# Recognizing the CcdB toxin: a helical binder, one swap at a time

The target is the type II toxin-antitoxin system toxin CcdB from Providencia.

Target sequence: MQFIVYEYKRASHYKMFVDVQSDIVDTPGRRMVIPLIESHKLSEKVSHSLFPVVNINGNDYRVMTTELTSVAETVMGDISADIIADTDSIKNAINLMFWGV

Starting binder, 86 residues: SMQAAVQKLLKDPKFVKQAYQLFKDLLEENGIDPNDSDDADNDVGPGPRLRLALILHAKAKEAAKAGDKAKALFYRASFDFLLFGN

Structure prediction before any mutation:
Amino acid sequence: MQFIVYEYKRASHYKMFVDVQSDIVDTPGRRMVIPLIESHKLSEKVSHSLFPVVNINGNDYRVMTTELTSVAETVMGDISADIIADTDSIKNAINLMFWGV
Amino acid sequence: SMQAAVQKLLKDPKFVKQAYQLFKDLLEENGIDPNDSDDADNDVGPGPRLRLALILHAKAKEAAKAGDKAKALFYRASFDFLLFGN
């Protein structure tokens, strides 16, 4: 579900990811996602515009926008959070990555 | 602005119909089947949605380089529609 955060069902370099897939062009069994990393693992000098900070259950994470990918639904685990409030910052980061604005 | 022009198109039912047809045509031309679960042999990878988005991105950049502002706007709006909806 768009802007819902899931845990990976199996071992991964990333703990969690956010679903960013719209309802346009259905892709059964596969979701477009951006992985999240704990904010402390990334330098504060790394762009907050391109790599937004989101708070999940009291902890800060970075949206790893350049790692935008898709995953099979079979690796999507438990729901950790809803970050619909961060929609605009995530959309802006995607636009910055593709269009430089 | 480009962003304002895109937002206007996203509200236009005529554009929305054209964008859906464009997606269908591009998927067919590039051999991308968004419904084929066998094409998901990798658990992580670009997948059909991101592959389509990258095609639209390249077409918008190409049109902008050629000075074709109408095509550049059309492909950019189609990209935004695919990724974010309306």
């Amino acid at each position: 579900m768009q802007f819902i955060v899931y845990e990976y069902k199996r071992a991964s370099h990333y703990k969690m990811f956010v679903d960013v897939q719209s309802d346009i062009v259905d892709t059964p069994g596969r979701r477009m996602v951006i992985p999240l990393i704990e904010s402390h693992k990334l330098s504060e000098k790394v762009s907050h515009s391109l790599f937004p900070v989101v708070n999940i259950n009291g902890n800060d994470y970075r949206v790893m926008t350049t790692e935008l990918t898709s995953v099979a639904e079979t690796v999507m685990g438990d729901i950790s959070a809803d970050i619909i409030a961060d929609t605009d910052s995530i959309k802006n980061a995607i636009n910055l990555m593709f269009w430089g604005v | 602005s480009m962003q304002a022009a895109v937002q206007k198109l996203l509200k236009d039912p005529k554009f929305v119909k054209q964008a859906y047809q464009l997606f269908k045509d591009l998927l067919e031309e590039n051999g991308i089947d968004p419904n084929d679960s066998d094409d998901a042999d990798n658990d992580v990878g670009p997948g059909p949605r991101l592959r389509l988005a990258l095609i639209l991105h390249a077409k918008a950049k190409e049109a902008a380089k050629a000075g074709d502002k109408a095509k550049a706007l059309f492909y950019r709006a189609s990209f935004d529609f695919l990724l974010f909806g309306n």

Structures and outcomes alike were computed, not measured: the effect of each swap was judged from how favorably a structure prediction model rated the interface.

## 1. F79M

The first candidate replaced F79, in the binder's helix 4, with methionine, and predicted binding was sharply reduced. In the reference, which here was the starting design, F79 lay against two aromatic residues of the target, F98 and W99. The model gave no pose for M79 firm enough to read contacts from. Methionine is greasy but has no ring, so the likely loss was aromatic surface facing an aromatic pair. The reference stayed as it was.

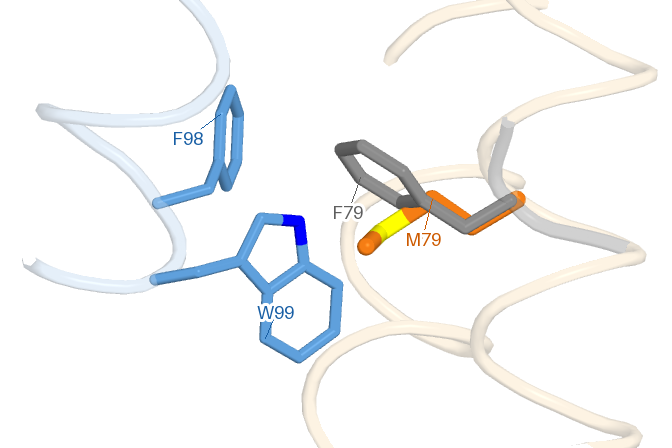
F79M in helix 4, laid onto the earlier pose, with target residues F98 and W99; the old side chain is gray, the new one orange and the target blue. Only one of the repeated predictions is pictured each time, with dashes for its possible hydrogen bonds; only those that persist from model to model count as bonds in the text.

## 2. A40W + F79L

This candidate joined a loop swap, A40W, to a second change at position 79, F79L. It was a far poorer predicted binder. A40 had sat at the edge of the interface, just touching the target's R30, while F79 covered F98 and W99. Neither new residue could be placed reliably. Leucine, like methionine, lacks a ring, which may have contributed, but the bulky tryptophan arrived at the same time and the two effects cannot be separated. Neither swap was kept.

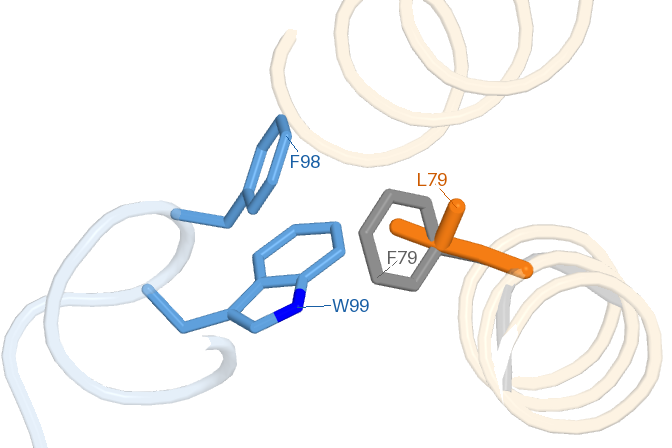
F79L, laid onto the earlier pose, beside target residues F98 and W99.

## 3. G47R + F79Y

Here G47R, in the loop before helix 3, was paired with F79Y in helix 4. The modelled interaction became much weaker. G47 had made only marginal contact with the target's R30 and S70; F79 had its usual place against F98 and W99. No dependable pose emerged for either replacement. Arginine would bring a positive charge close to the target's own R30, a plausible source of repulsion. Tyrosine keeps the ring but adds a polar hydroxyl, and its share of the loss is unknown. The reference did not change.

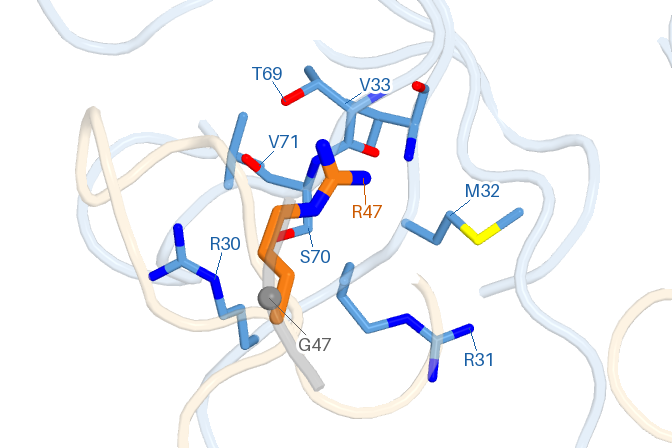
G47R, laid onto the earlier pose, near target residues R30, R31, M32, V33, T69, S70 and V71.

## 4. L52A + A60K

Two helix 3 positions changed together, L52A and A60K, and the pair was predicted to diminish binding greatly. L52 had only brushed the target's V25, whereas A60 rested directly on W99. Contacts for the new residues could not be read with confidence. Lysine is long and charged where alanine was small and nonpolar, so crowding beside W99 is a reasonable suspicion, though L52A may also have played a part. Both swaps were dropped.

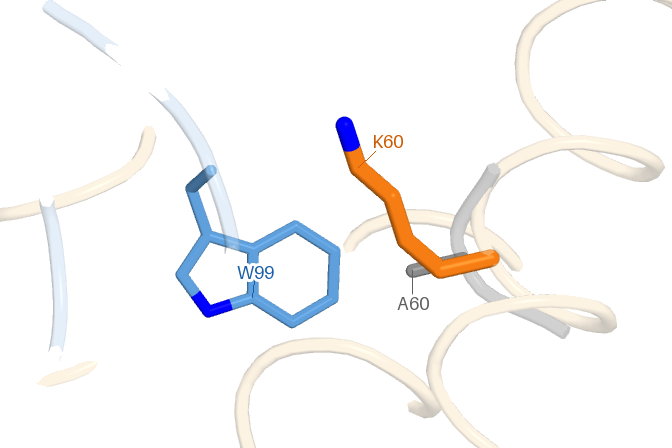
A60K in helix 3, beside target residue W99.

## 5. R76W

R76W, in helix 4, was tested alone, and predicted binding fell steeply. The arginine it replaced had packed along the target's W99, so this was not an empty position. The model offered no trustworthy placement for W76. An aromatic residue next to W99 might sound attractive, but tryptophan is bulky and rigid where arginine is slender and flexible, and it may simply not have fitted. R76 remained in the reference.

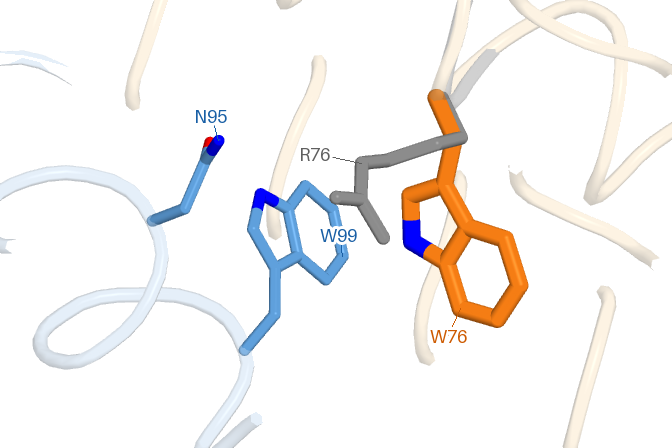
R76W, laid onto the earlier pose, near target residues N95 and W99.

## 6. F23W

In helix 2, F23W exchanged one aromatic residue for a larger one. The candidate was a much poorer predicted binder, even though W23 still packed on I24 and V25 of the target, just as F23 had. The differences lay elsewhere: D43 lost its packing on R10, V44 on T69 and P48 on T27, while R49 gained contact with V25 and L50 with M32. Tryptophan's extra bulk may have shifted the binder slightly, at the expense of its loop. F23 was retained.

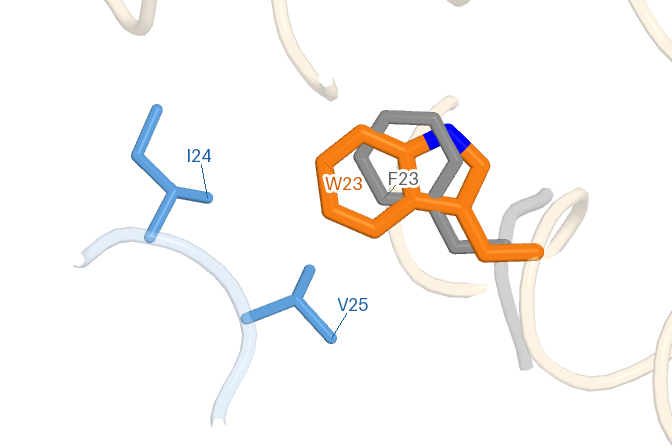
F23W in helix 2, against target residues I24 and V25.

## 7. D43E + L83M

This candidate combined D43E, in the long loop, with L83M, in helix 4. Predicted binding improved, and both swaps entered the reference. The contacts barely changed. E43 kept the salt bridge to the target's R10, the packing on R10 and V75, and the backbone hydrogen bond with A72; M83 still packed on M32. Both swaps preserved the character of the side chain, acidic in one case and nonpolar in the other. The contacts do not explain the gain, nor do they show which swap produced it.

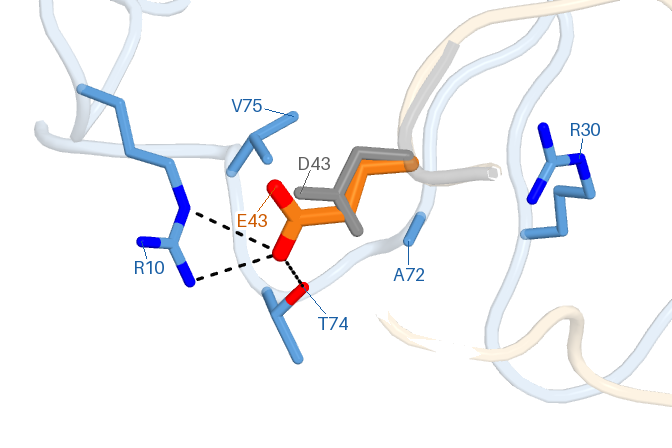
D43E in the loop, near target residues R10, R30, A72, T74 and V75.

## 8. L50M

L50M, in helix 3, made a poorer predicted binder. In the updated reference, L50 packed on the target's L68 and T69. M50 held on to L68 but not T69, and two neighbors lost contacts as well: the backbone of G45 no longer hydrogen-bonded to T69, and L54 no longer packed on F98. Methionine is about as greasy as leucine but more flexible, so it may have filled this spot less firmly. L50 stayed.

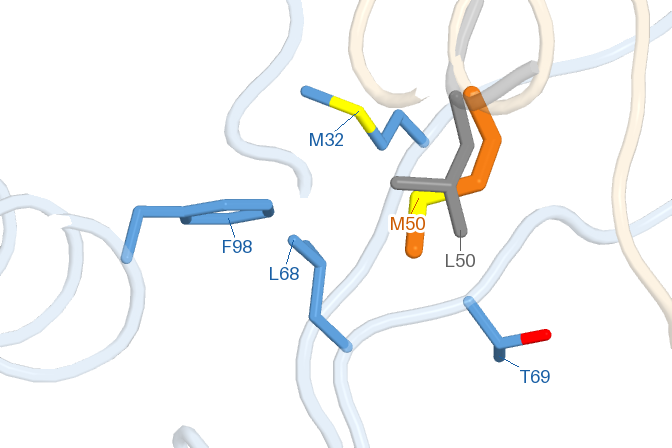
L50M in helix 3, near target residues M32, L68, T69 and F98.

## 9. L27M

With L27M, in helix 2, predicted binding was essentially unchanged. L27 had made no lasting contact with the target, while M27 packed on V25. A new nonpolar contact might be expected to help, yet here it brought no predicted benefit; perhaps it was too peripheral to matter. The swap was not carried forward.

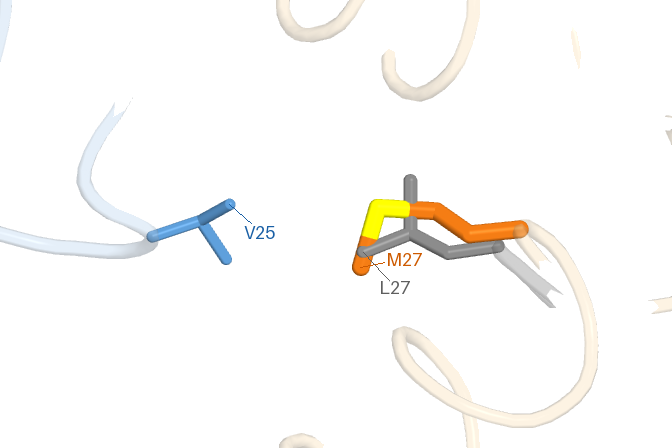
L27M in helix 2, near target residue V25.

## 10. L50V

Position 50 was changed again, this time by L50V, and the modelled interaction became far weaker. The contact list gives no warning of this: V50 still packed on the target's L68 and T69, and touched M32 as well. Valine is shorter than leucine and branches next to the backbone, a shape that helices tolerate less well, which may be part of the cause. The reference kept its leucine.

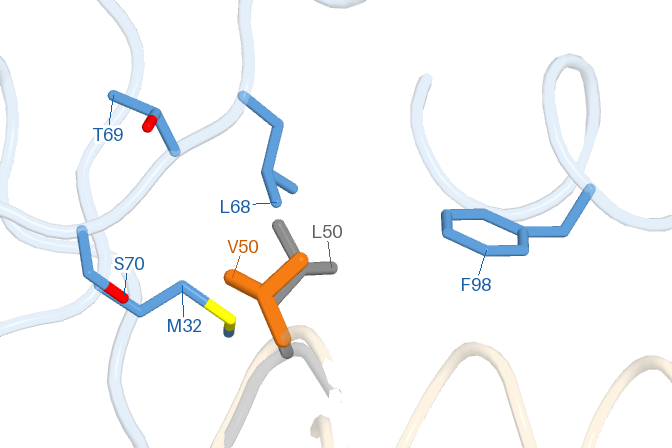
L50V in helix 3, near target residues M32, L68, T69, S70 and F98.

## 11. R49A

R49A removed a long, charged side chain from helix 3, and the candidate was predicted to bind better. It became the new reference. On paper the swap gave up a great deal: R49 had packed on Q21 and M32, and its side chain had hydrogen-bonded to S22 and to the backbone of S22, I24 and V25. A49 merely grazed Q21, T27 and M32. One possible reason is that burying a charged group has a cost, which these bonds may not have repaid.

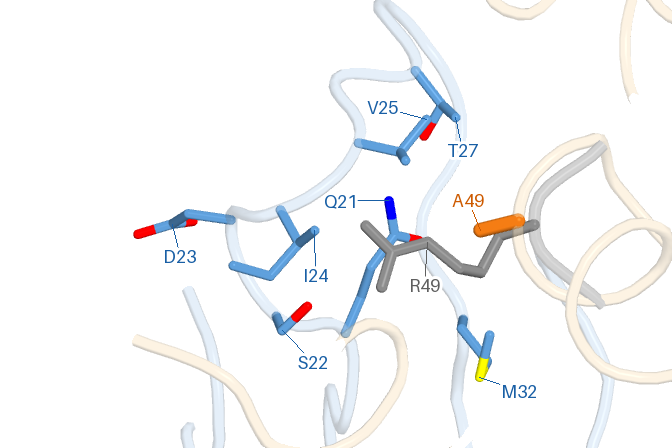
R49A in helix 3, near target residues Q21, S22, D23, I24, V25, T27 and M32.

## 12. A49H

A49H put a polar side chain back at the same position, and predicted binding held level. H49 packed on the target's Q21 and hydrogen-bonded to S22, and L50 picked up contact with M32. Against that, the backbone of G45 lost a hydrogen bond to S70. These gains and losses may have roughly cancelled out. Alanine stayed in the reference.

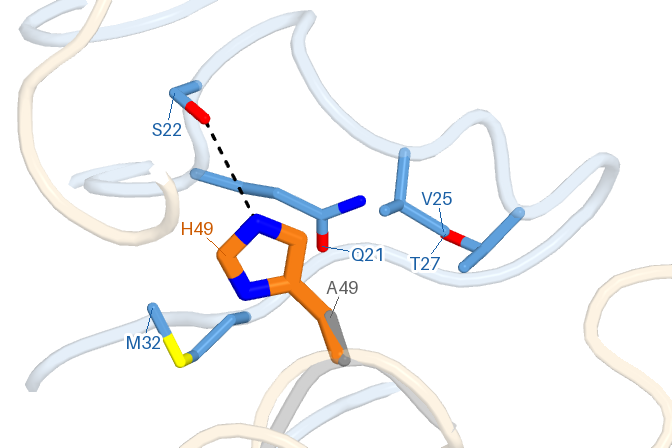
A49H in helix 3, near target residues Q21, S22, V25, T27 and M32.

## 13. Y20F + L82H

Y20F, in helix 2, and L82H, in helix 4, were introduced together, with no real change in predicted binding. F20 packed on the target's I24 as Y20 had. H82 kept both the packing on V25 and the hydrogen bond to S22, which comes from the binder's backbone and so does not depend on the side chain. The preserved contacts fit the flat result. Neither swap was adopted.

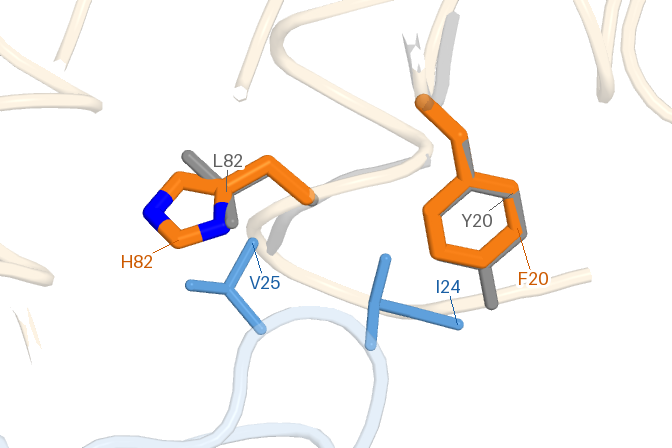
Y20F and L82H, near target residues I24 and V25.

## 14. N42E

N42E, in the loop, left predicted binding where it was. Residue 42 reached the target's R30 through a hydrogen bond from its own backbone, and E42 made the same bond. Since the side chain was not involved, changing it probably mattered little. N42 was kept.

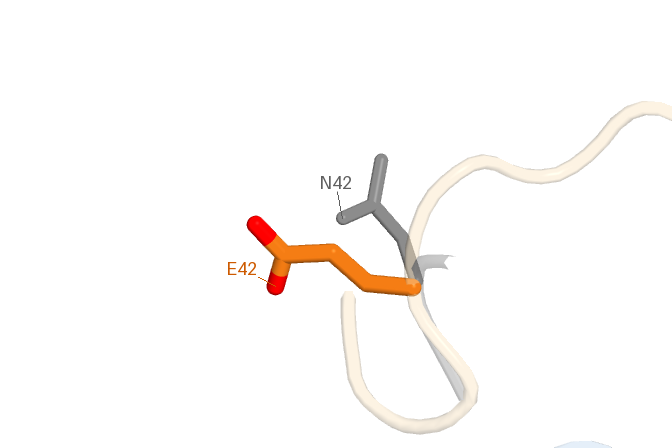
N42E in the loop, with no target residue close enough to be drawn.

## 15. P34K + H57A

This candidate paired P34K, in the loop, with H57A, in helix 3. It was predicted to bind about as well as the reference. P34 had only skimmed the target's V25 to P28 stretch, while K34 hydrogen-bonded to the backbone of D26. H57 had packed on F98 and W99 and hydrogen-bonded to the backbone of F98; A57 kept the packing but lost the bond. The nearby K61 then made a bond to that same backbone, which may have offset the loss. The reference was unchanged.

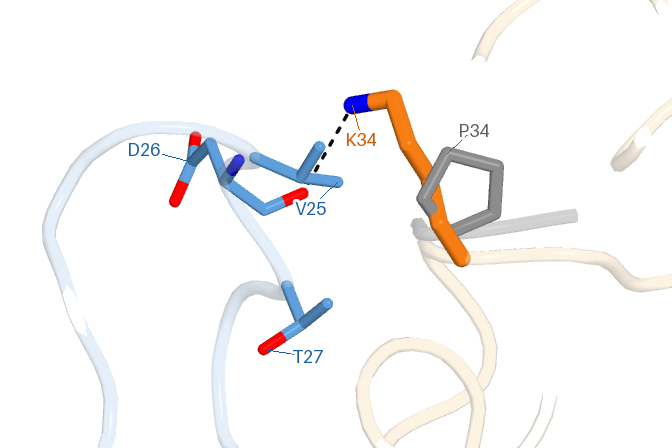
P34K in the loop, near target residues V25, D26 and T27.

## 16. L27M

L27M returned, now in a reference carrying A49. Once more, predicted binding was unaffected. M27 packed on the target's V25, where L27 had no steady partner, and again the added contact appeared to be worth little. Leucine stayed.

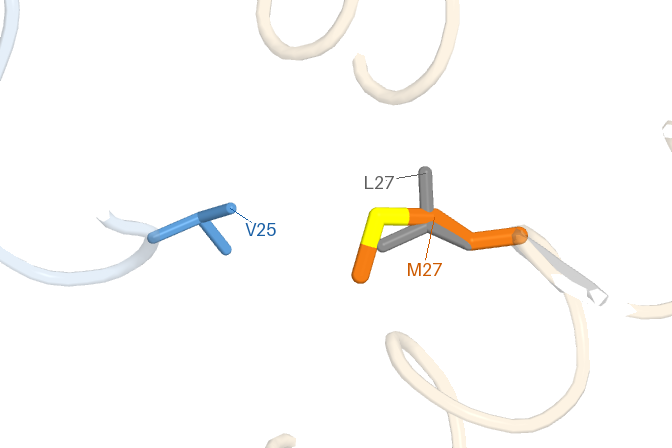
L27M in helix 2, near target residue V25, in the updated reference.

## 17. D39Q

D39Q, in the loop, also gave a level prediction. D39 had scarcely reached the target's R30, and Q39 had no lasting contact at all. Elsewhere, S37 gained packing on G29, A49 on Q21 and L50 on M32, while the backbone of G45 lost a hydrogen bond to S70. A charge so loosely engaged with R30 may have contributed little in the first place. D39 was retained.

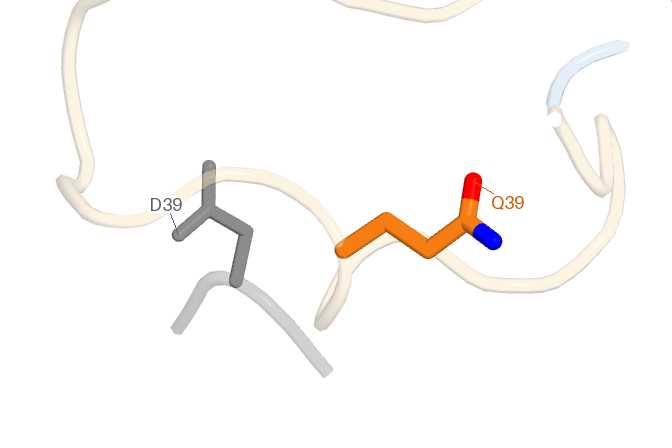
D39Q in the loop, with the old binder laid onto the new pose and no target residue close enough to be drawn.

## 18. L82H

L82H was tried without Y20F, and predicted binding again stayed flat. H82 preserved the backbone hydrogen bond to the target's S22 and the packing on V25, and L50 gained contact with M32. Histidine seems able to cover this spot about as well as leucine. The swap was not taken up.

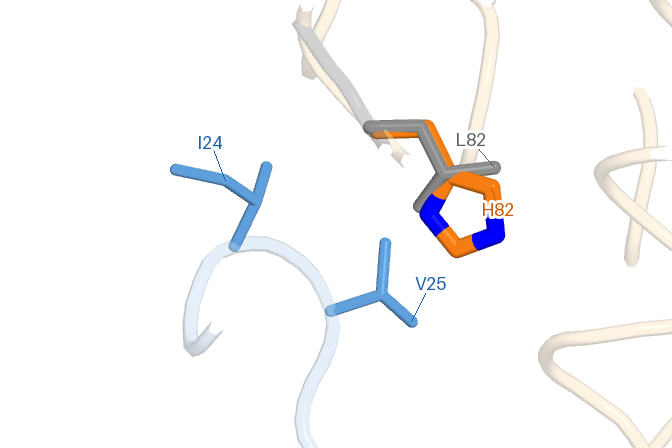
L82H in helix 4, near target residues I24 and V25.

## The best design and what this target wants

The best design overall was the reference set by candidate 11, carrying D43E, L83M and R49A. It was a far better predicted binder than the starting design.

Final binder sequence: SMQAAVQKLLKDPKFVKQAYQLFKDLLEENGIDPNDSDDADNEVGPGPALRLALILHAKAKEAAKAGDKAKALFYRASFDFLMFGN

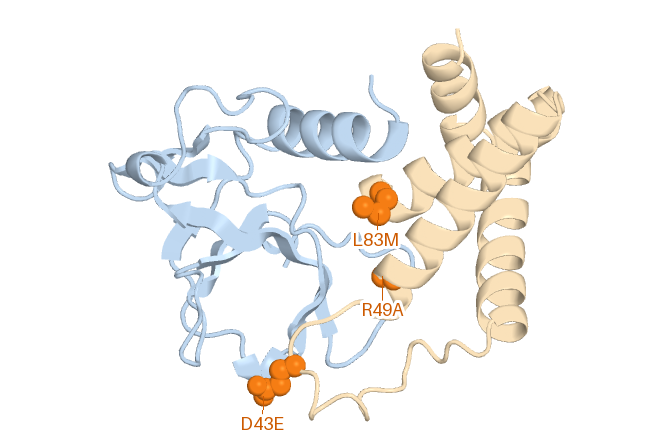
The whole final complex, with the target pale blue, the binder pale orange and the side chains that differ from the start shown as orange spheres.

The predictions favor a nonpolar, closely fitted helical face. Position 79 wants phenylalanine against the target's F98 and W99: methionine alone was costly, and leucine and tyrosine failed in company with other swaps. Nearby, arginine suits position 76 better than tryptophan, and a small residue at 60 looks prudent, though A60K was tested only alongside L52A. Position 23 wants phenylalanine, not tryptophan, against I24 and V25. Position 50 wants leucine; methionine and valine both did worse.

In the loop, an acidic residue at 43 pairs with the target's R10. Glutamate is a sensible choice, although its benefit was never separated from that of L83M. The backbone around G45 bonds to T69 and S70, so bulk and positive charge nearby are best avoided, a cautious reading because G47R came with F79Y.

At position 49, alanine was favored over arginine despite the lost hydrogen bonds, and histidine did equally well. Positions 27, 39, 42 and 82 tolerated the swaps tried, as did 20, 34 and 57 in combination. The broader lesson is that a longer contact list did not reliably mean stronger predicted binding: fit at the core positions mattered more than extra contacts at the edge.